Design review of an antibody Fv against FlbD

The target was flagellar protein FlbD from Aeromicrobium, possibly a single domain of it: MIQLHHSDGRGFWLNPDLVETLSDADPWTRIDLVSDRAMLVTETPDEVAAIIDAYRVDLSRRATAPAEAPAAPQRDAQVIQLRR

The starting Fv, with heavy (HC) and light (LC) chains each numbered sequentially: VH: EVQLVESGPALVKPTQTLTLTCSFSGFSLSTSSVGVSWIRQPPGKALEWLALIMPVKGSDYITYSSSLKTRLTISKDTSKSQVVLTMTNMDPVDTATYYCARLSVDDYNASLWFDLWGRGTLVTVSS VL: QPVLTQPPSASGTPGQRVTISCSGSSSNFGKSSVSWYQQVPGTAPKLLIYGNDKRPSGVPDRFSGSKSATSASLAISGLQSEDEADYYCAADDYGDGITTVFGGGTKLTVL

Modelled complex:
Amino acid sequence: MIQLHHSDGRGFWLNPDLVETLSDADPWTRIDLVSDRAMLVTETPDEVAAIIDAYRVDLSRRATAPAEAPAAPQRDAQVIQLRR
Amino acid sequence: EVQLVESGPALVKPTQTLTLTCSFSGFSLSTSSVGVSWIRQPPGKALEWLALIMPVKGSDYITYSSSLKTRLTISKDTSKSQVVLTMTNMDPVDTATYYCARLSVDDYNASLWFDLWGRGTLVTVSS
Amino acid sequence: QPVLTQPPSASGTPGQRVTISCSGSSSNFGKSSVSWYQQVPGTAPKLLIYGNDKRPSGVPDRFSGSKSATSASLAISGLQSEDEADYYCAADDYGDGITTVFGGGTKLTVL
Repeated sequence: MIQLHHSDGRGFWLNPDLVETLSDADPWTRIDLVSDRAMLVTETPDEVAAIIDAYRVDLSRRATAPAEAPAAPQRDAQVIQLRR
Repeated sequence: EVQLVESGPALVKPTQTLTLTCSFSGFSLSTSSVGVSWIRQPPGKALEWLALIMPVKGSDYITYSSSLKTRLTISKDTSKSQVVLTMTNMDPVDTATYYCARLSVDDYNASLWFDLWGRGTLVTVSS
Repeated sequence: QPVLTQPPSASGTPGQRVTISCSGSSSNFGKSSVSWYQQVPGTAPKLLIYGNDKRPSGVPDRFSGSKSATSASLAISGLQSEDEADYYCAADDYGDGITTVFGGGTKLTVL
């Protein structure tokens, strides 16, 4: 999911896999979805493309990353409460 | 309740500048969800769109009819809830009823329409 | 500059279904949303249809709209004498910013 903004500035979340095309619709960006629905957002076409790219890079990194090493014992909640 | 009311001179001489005021109530031009346009209609003829003003990202977004843009200026005064249209170098062919109308935006479906119209004001351009 | 073409007139008898067409000349018409306005002589226009096929509150369901890539249509079923008016389509153009284009209008006569 990526966050974009409506014409009034309110945020919403979009599945970027549903995006078919981005085009300029000054003062907005038009997003055509594979469902034949279209949306207008305040991000520029370049900004939307960059957000989608960053999302896909992050997904690829998480999918191929080694399993995180076991959480260090020193991060348990006891450290916060213990020092009082 | 939501209203728009046009005001201005009923008679203008050729070459003079027309100033029209759209006074609105029941909504704000402070956020990007509505705009105001001017539309005119010569007697017995079709509607002709003139100009749009709409807030976008805290600034005024303004567009004009391409054929008339050198003669048009649109502005707003949010403290008075007014939109003002100025049209220079008036000619008898500019005789028309002038409307202001609220433009609504549904960005979820990429749709725009005029949901509310003023009653209009007749401007006659005659020597 | 895009042009919206409407027939200059249409007619029907009470109870009939009438359609009014609106053809777009611009390649962007397929992506435009269309709205329809009714204007009773001597009055301001009134919204009938927005977003191609949606009715605002207070508009009877005998008014309906549809749109294809190259044209839009307003349909009036169960025609009534008070439907005698001028009807305008409008579409937005995003070429060099938001602009609105109106069709030439259709005078509907109820016989």

All structures and changes in binding described here were computed predictions, and none was checked by experiment.

Variant 1. HC K57D replaced a CDR-H2 lysine that hydrogen-bonded to the backbone of target T42. Built from the starting design, the first incumbent, the variant was predicted to bind neither more strongly nor more weakly, and was not kept. The aspartate made no lasting target contact, which suggested that the lost bond contributed little.

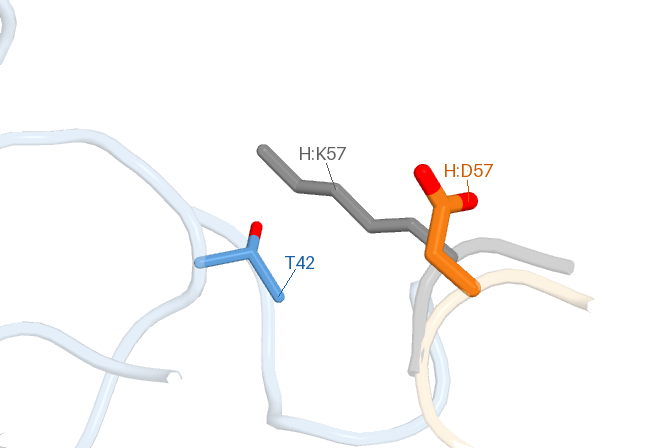
HC K57D near target T42, with the old side chain in gray, the new one in orange and the target in blue. Only one of the repeated predictions is pictured each time, with dashes for its possible hydrogen bonds; the description keeps to bonds found in a majority of the models.

Variant 2. HC N109G removed a CDR-H3 side chain that only grazed target R37 and A38. For this mutation, predicted binding was lower, and the incumbent stayed. The glycine formed a backbone hydrogen bond with target A38, but HC A110 lost its own. HC D107 also stopped packing against target L40 and came near the like charge of target D8. The added flexibility probably let the loop settle less favorably.

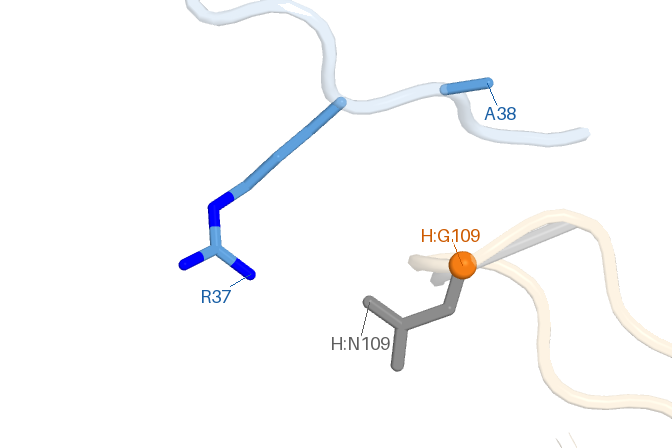
HC N109G with target R37 and A38.

Variant 3. HC Y61F, HC N109Q and LC Y94E were made together. HC Y61 had lain against target D26 and P27, hydrogen-bonding to the side chain and backbone of D26; HC N109 had brushed target R37 and A38; and LC Y94 had rested on target A25. The bottom line was far poorer predicted binding, and all three were dropped. The phenylalanine kept the packing without the hydrogen bonds, the glutamine grazed target A38, and the glutamate found no stable partner. HC K31 had no counterpart in these changes, but LC K31 lost its packing on target R30. Losing either tyrosine could have been costly, though no single mutation could be blamed.

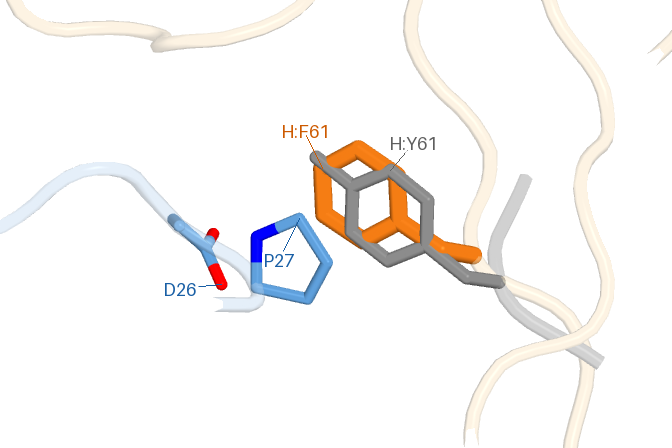
HC Y61F with target D26 and P27.

Variant 4. HC V105I enlarged a CDR-H3 valine that sat against target W28. Made from the incumbent, this variant was modelled as neither the stronger nor the weaker binder, and was set aside. Isoleucine met the same tryptophan, and its extra carbon apparently added little.

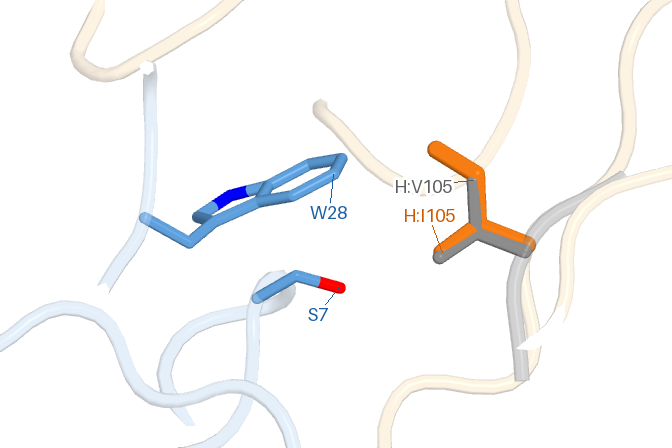
HC V105I with target S7 and W28.

Variant 5. HC D107Y replaced a CDR-H3 aspartate that hydrogen-bonded to target H6 and S7, lay against both and against target L40, and shared a backbone hydrogen bond with L40. For HC D107Y, predicted binding was higher, and the variant became the incumbent. Tyrosine gave up the bonds to target H6 and S7 but kept the other contacts and reached target W28, which HC L112 now touched too. Fuller packing around the tryptophan probably outweighed the lost polar bonds.

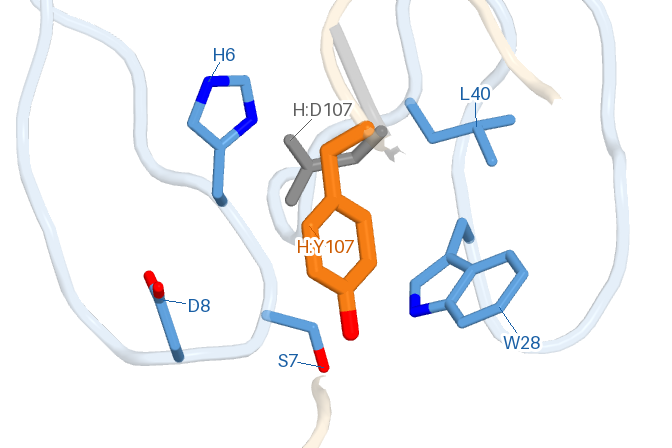
HC D107Y with target H6, S7, D8, W28 and L40.

Variant 6. HC P55L changed a CDR-H2 proline that had no persistent contact with the target. On balance, predicted binding was unaffected, and proline was retained. The leucine skimmed target S7 and HC V56 gained contact with target W28, but neither seemed to count for much.

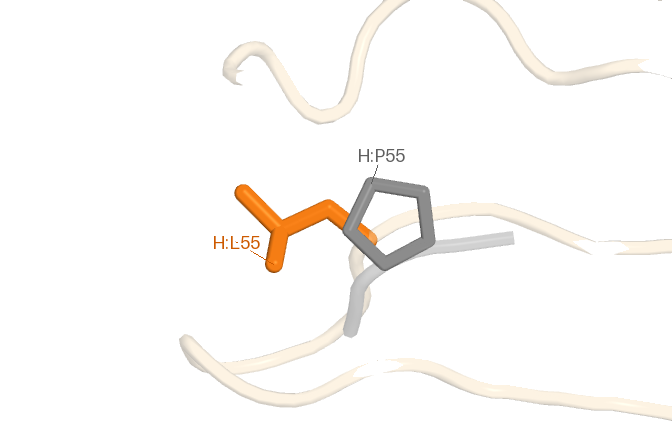
HC P55L, with no target residue close enough to be drawn.

Variant 7. HC Y107V replaced the tyrosine that lay against target H6, S7, W28 and L40. Built from the incumbent, it was the weaker binder in prediction and was discarded. Valine kept the backbone bond and the packing on target H6 and L40, but missed S7 and W28, and HC L112 also lost target W28. It was probably too short to span the patch.

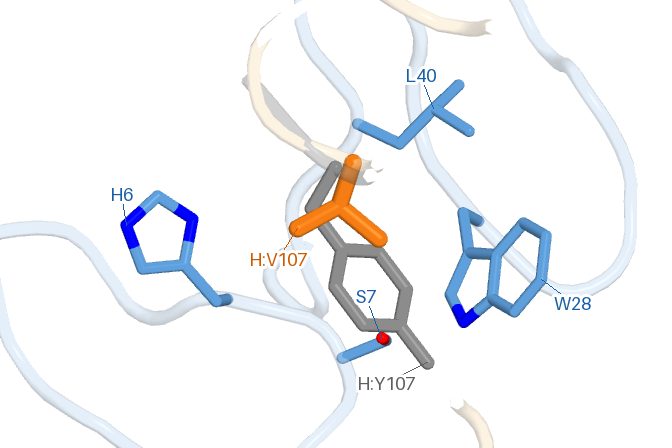
HC Y107V with target H6, S7, W28 and L40.

Variant 8. HC Y108D changed the neighboring tyrosine, which in the incumbent rested on target H6 and M39. For this mutation, computed binding was higher, and it was carried forward alongside HC D107Y. The aspartate hydrogen-bonded to target H6 and, through its backbone, to target R37. A small acidic group likely suited a site flanked by histidine and arginine better than an aromatic ring did.

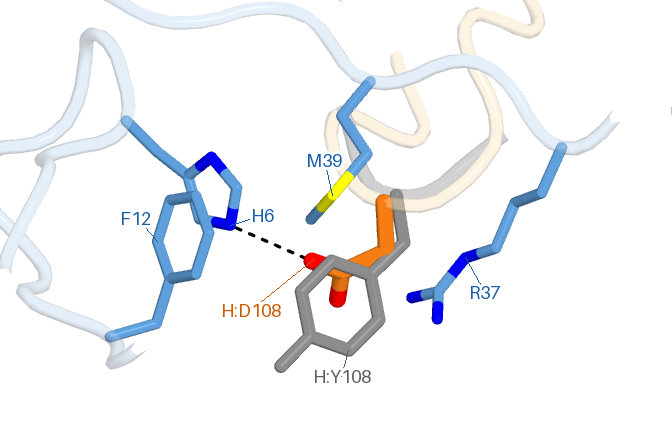
HC Y108D with target H6, F12, R37 and M39.

Variant 9. LC Y94H replaced a CDR-L3 tyrosine that by now touched both target A25 and W28. The bottom line was no clear change in predicted binding, so the incumbent stood. Histidine preserved both contacts and added a hydrogen bond to the backbone of target A25. That bond may only have made up for the smaller, more polar ring.

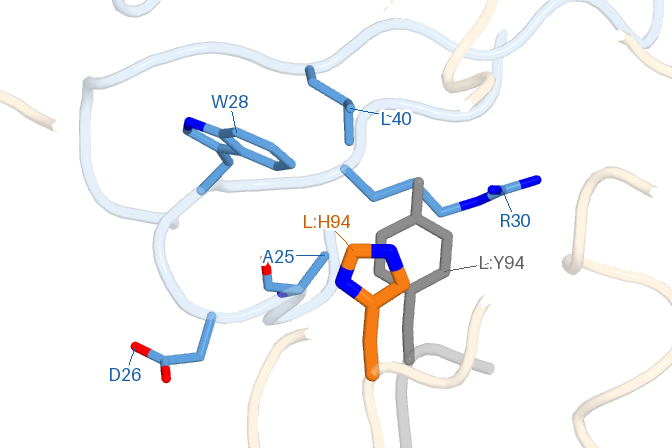
LC Y94H with target A25, D26, W28, R30 and L40.

Variant 10. HC Y107I put a branched aliphatic residue in place of the ring spanning target H6, S7, W28 and L40. This variant of the incumbent was predicted to be by far the weaker binder, and was rejected. Isoleucine retained the backbone bond with target L40 but packed only against target H6, while HC L112 and LC Y94 both lost target W28. Hydrophobicity alone seemed insufficient, and the wider loss of packing may explain why it fared worse than valine.

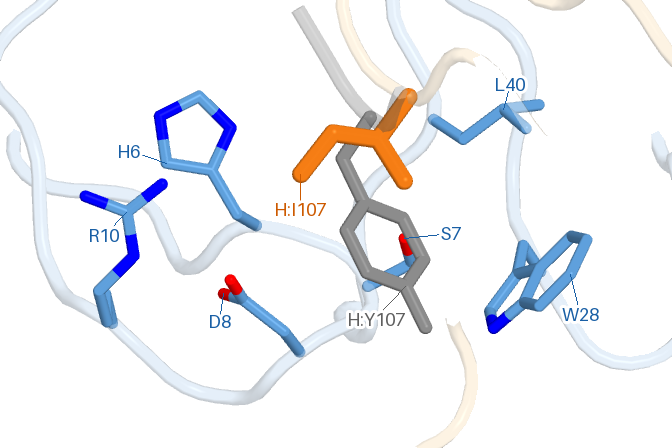
HC Y107I with target H6, S7, D8, R10, W28 and L40.

Variant 11. HC Y107N exchanged the same tyrosine, with its contacts to target H6, S7, W28 and L40, for a small amide. For HC Y107N, predicted binding was lower, and tyrosine stayed. Asparagine hydrogen-bonded to target S7 and kept the backbone bond and the packing on target H6 and L40, but neither it nor HC L112 reached target W28. As with the original aspartate, polar bonding apparently could not substitute for the ring.

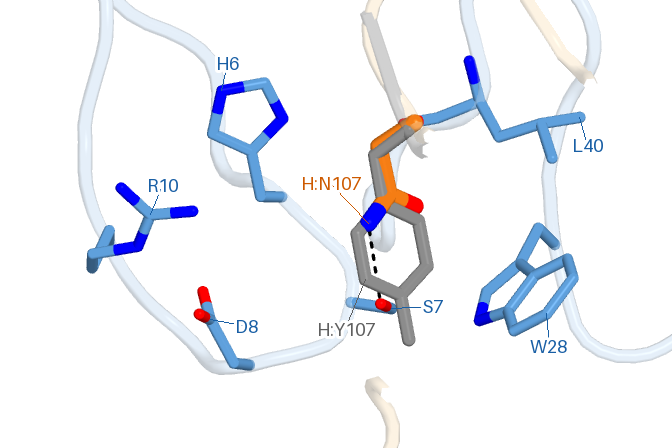
HC Y107N with target H6, S7, D8, R10, W28 and L40.

Variant 12. HC S33D altered a CDR-H1 serine in glancing contact with target D8. In sum, modelled binding was unaffected, and the mutation was not adopted. It brought two negative charges close together without an evident penalty, perhaps because water screened them at the edge of the interface.

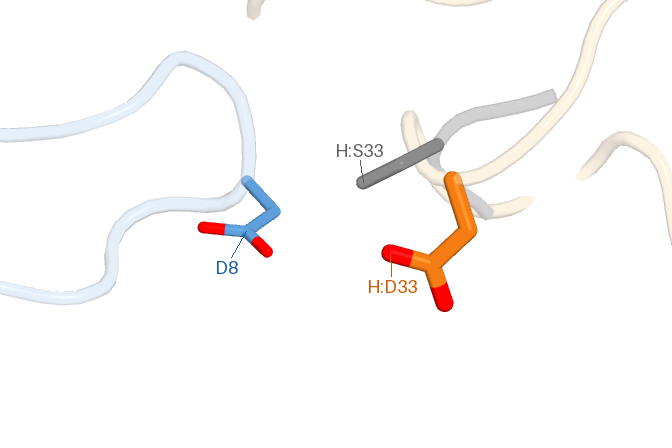
HC S33D with target D8.

Variant 13. HC D108L replaced the aspartate that hydrogen-bonded to target H6 and, by its backbone, to target R37. Derived from the incumbent, the variant was the weaker predicted binder and was dropped. Leucine kept the backbone bond but merely leaned on target H6. Together with the earlier tyrosine, this suggested that the position gained more from a hydrogen bond or negative charge than from nonpolar contact.

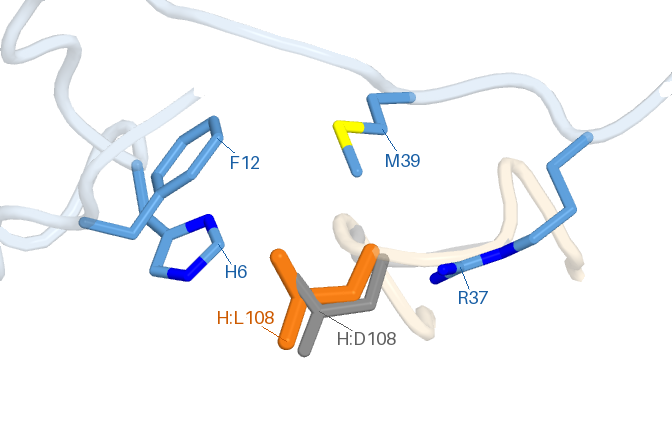
HC D108L with target H6, F12, R37 and M39.

Variant 14. HC V105I, LC Y94H and LC I98L were combined. All three old residues touched target W28, with LC Y94 also on target A25 and LC I98 on target P27. For the combination, predicted binding was higher, and it became the incumbent. The new residues kept those contacts, and the histidine hydrogen-bonded to the backbones of target A25 and D26. HC M54 gained packing on target P27, while HC Y61 lost its bond to the backbone of target D26. The first two mutations had each been neutral alone, so the gain could have come from LC I98L or from a joint adjustment of the fit; LC I98L was never tested separately.

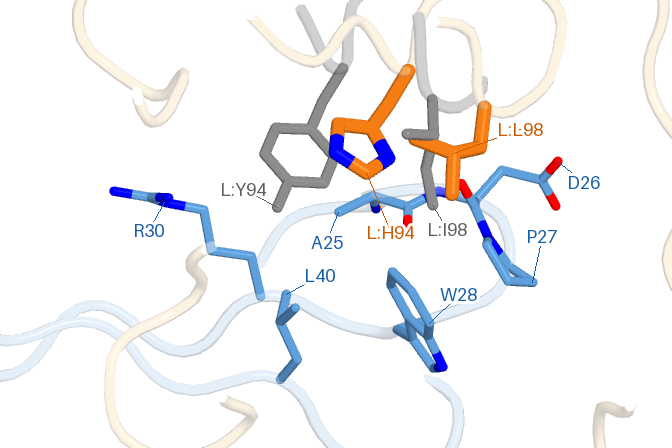
LC Y94H and LC I98L with target A25, D26, P27, W28, R30 and L40.

Variant 15. HC S32G removed a CDR-H1 serine that had contacted target S7 in the starting design but had no stable partner in the incumbent. The bottom line was unchanged predicted binding, and serine remained. The glycine brushed target D8, HC Y107 packed against that residue, and HC D108 formed a salt bridge with target R10. The contacts did not explain why these additions brought no benefit.

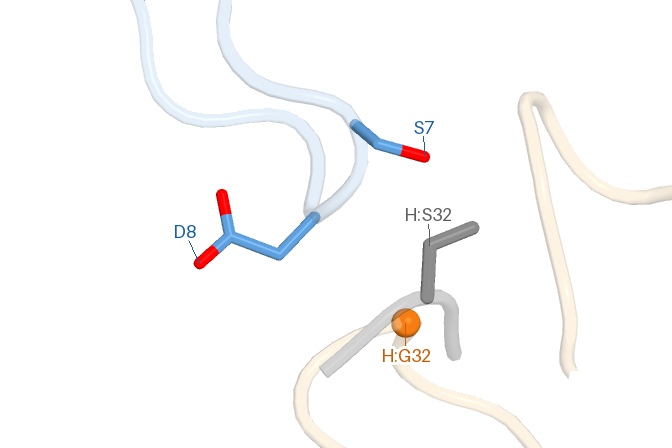
HC S32G with target S7 and D8.

Variant 16. HC P55L was tried again, the proline still making no sustained target contact. Built from the newer incumbent, it was computed to be neither stronger nor weaker as a binder, and was left out. Leucine again grazed target S7. HC M54 lost target P27, and HC Y61 lost its hydrogen bond and packing with target D26, which suggested that these contacts were dispensable in this setting.

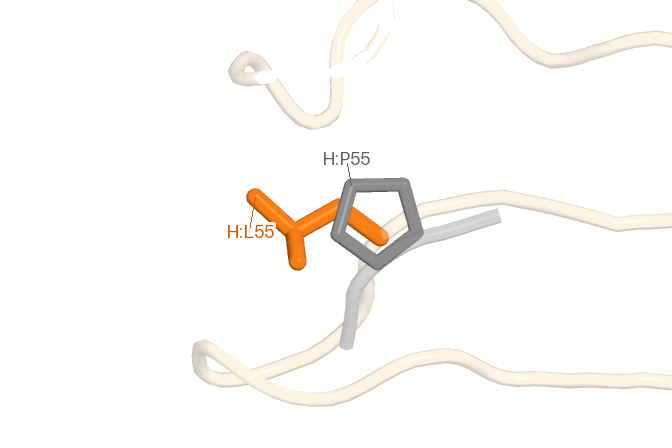
HC P55L, with no target residue near enough to appear.

Variant 17. HC S33A took the hydroxyl from the serine that lightly touched target D8. For this mutation, predicted binding held steady, and the incumbent was kept. Alanine had no lasting contact with the target. With aspartate also tolerated, the position appeared to contribute little.

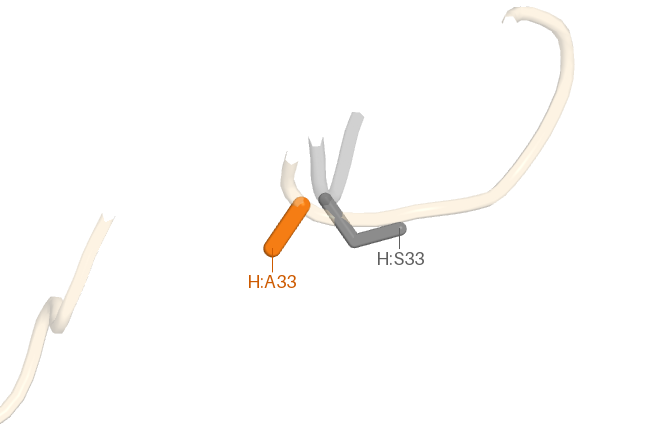
HC S33A, with no target residue close enough to be shown.

Variant 18. HC A110I enlarged a CDR-H3 alanine that nestled against target A38, M39 and L40 and shared a backbone hydrogen bond with A38. The upshot was far poorer predicted binding, and alanine stayed. Isoleucine kept the local contacts, but others shifted: HC M54 lost target P27, and HC K57 and HC Y61 lost their hydrogen bonds to target T42 and D26, respectively. HC V56 and HC Y61 gained target W28, and LC K31 formed a salt bridge with target D32. The added bulk may have displaced the Fv, although the contacts alone did not account for so large a drop.

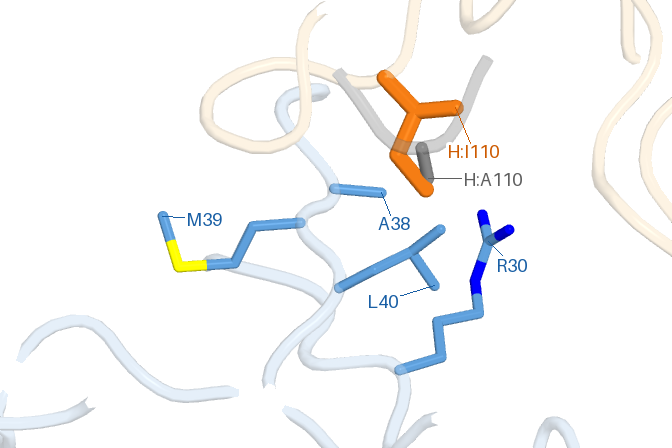
HC A110I with target R30, A38, M39 and L40.

The best design overall was variant 14, which carried HC V105I, HC D107Y, HC Y108D, LC Y94H and LC I98L. It was predicted to bind far better than the starting design, with a confidently modelled interface.

Final sequence: VH: EVQLVESGPALVKPTQTLTLTCSFSGFSLSTSSVGVSWIRQPPGKALEWLALIMPVKGSDYITYSSSLKTRLTISKDTSKSQVVLTMTNMDPVDTATYYCARLSIDYDNASLWFDLWGRGTLVTVSS VL: QPVLTQPPSASGTPGQRVTISCSGSSSNFGKSSVSWYQQVPGTAPKLLIYGNDKRPSGVPDRFSGSKSATSASLAISGLQSEDEADYYCAADDHGDGLTTVFGGGTKLTVL

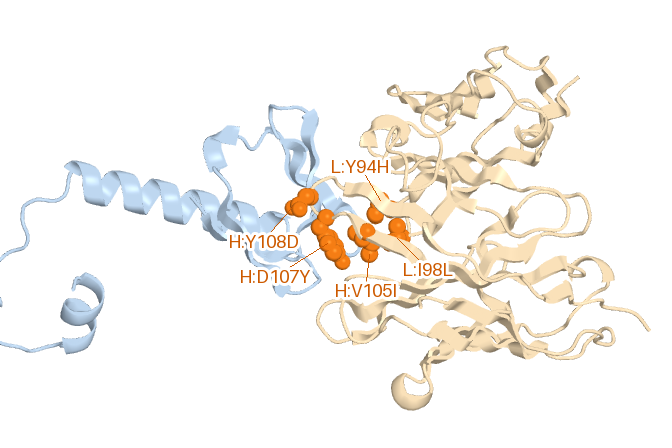
The whole final complex, with the target in pale blue, the binder in pale orange and the side chains that differ from the start as orange spheres.

The predictions favored a binder that surrounded target W28 while CDR-H3 made backbone hydrogen bonds to the target strand at A38 and L40. At HC 107 they favored tyrosine, whose ring reached from target H6 to W28, over aspartate, asparagine, valine and especially isoleucine. At HC 108 they preferred aspartate to tyrosine or leucine; in the final model it hydrogen-bonded to target H6 and formed a salt bridge with target R37. At HC 110, a small alanine did far better than isoleucine.

Around target A25 to W28, the favored combination was nonpolar side chains at HC 105 and LC 98 with a hydrogen-bonding ring at LC 94, where isoleucine, leucine and histidine, respectively, improved predicted binding as a set. HC M54, HC V56, HC Y61 and HC L112 completed the packing on target P27 and W28. The mutations tried at HC 32, 33, 55 and 57 made little difference. The predictions argued against giving up the ring at HC 107 or the acid at HC 108, against glycine at HC 109 and bulk at HC 110, and against combining HC Y61F, HC N109Q and LC Y94E.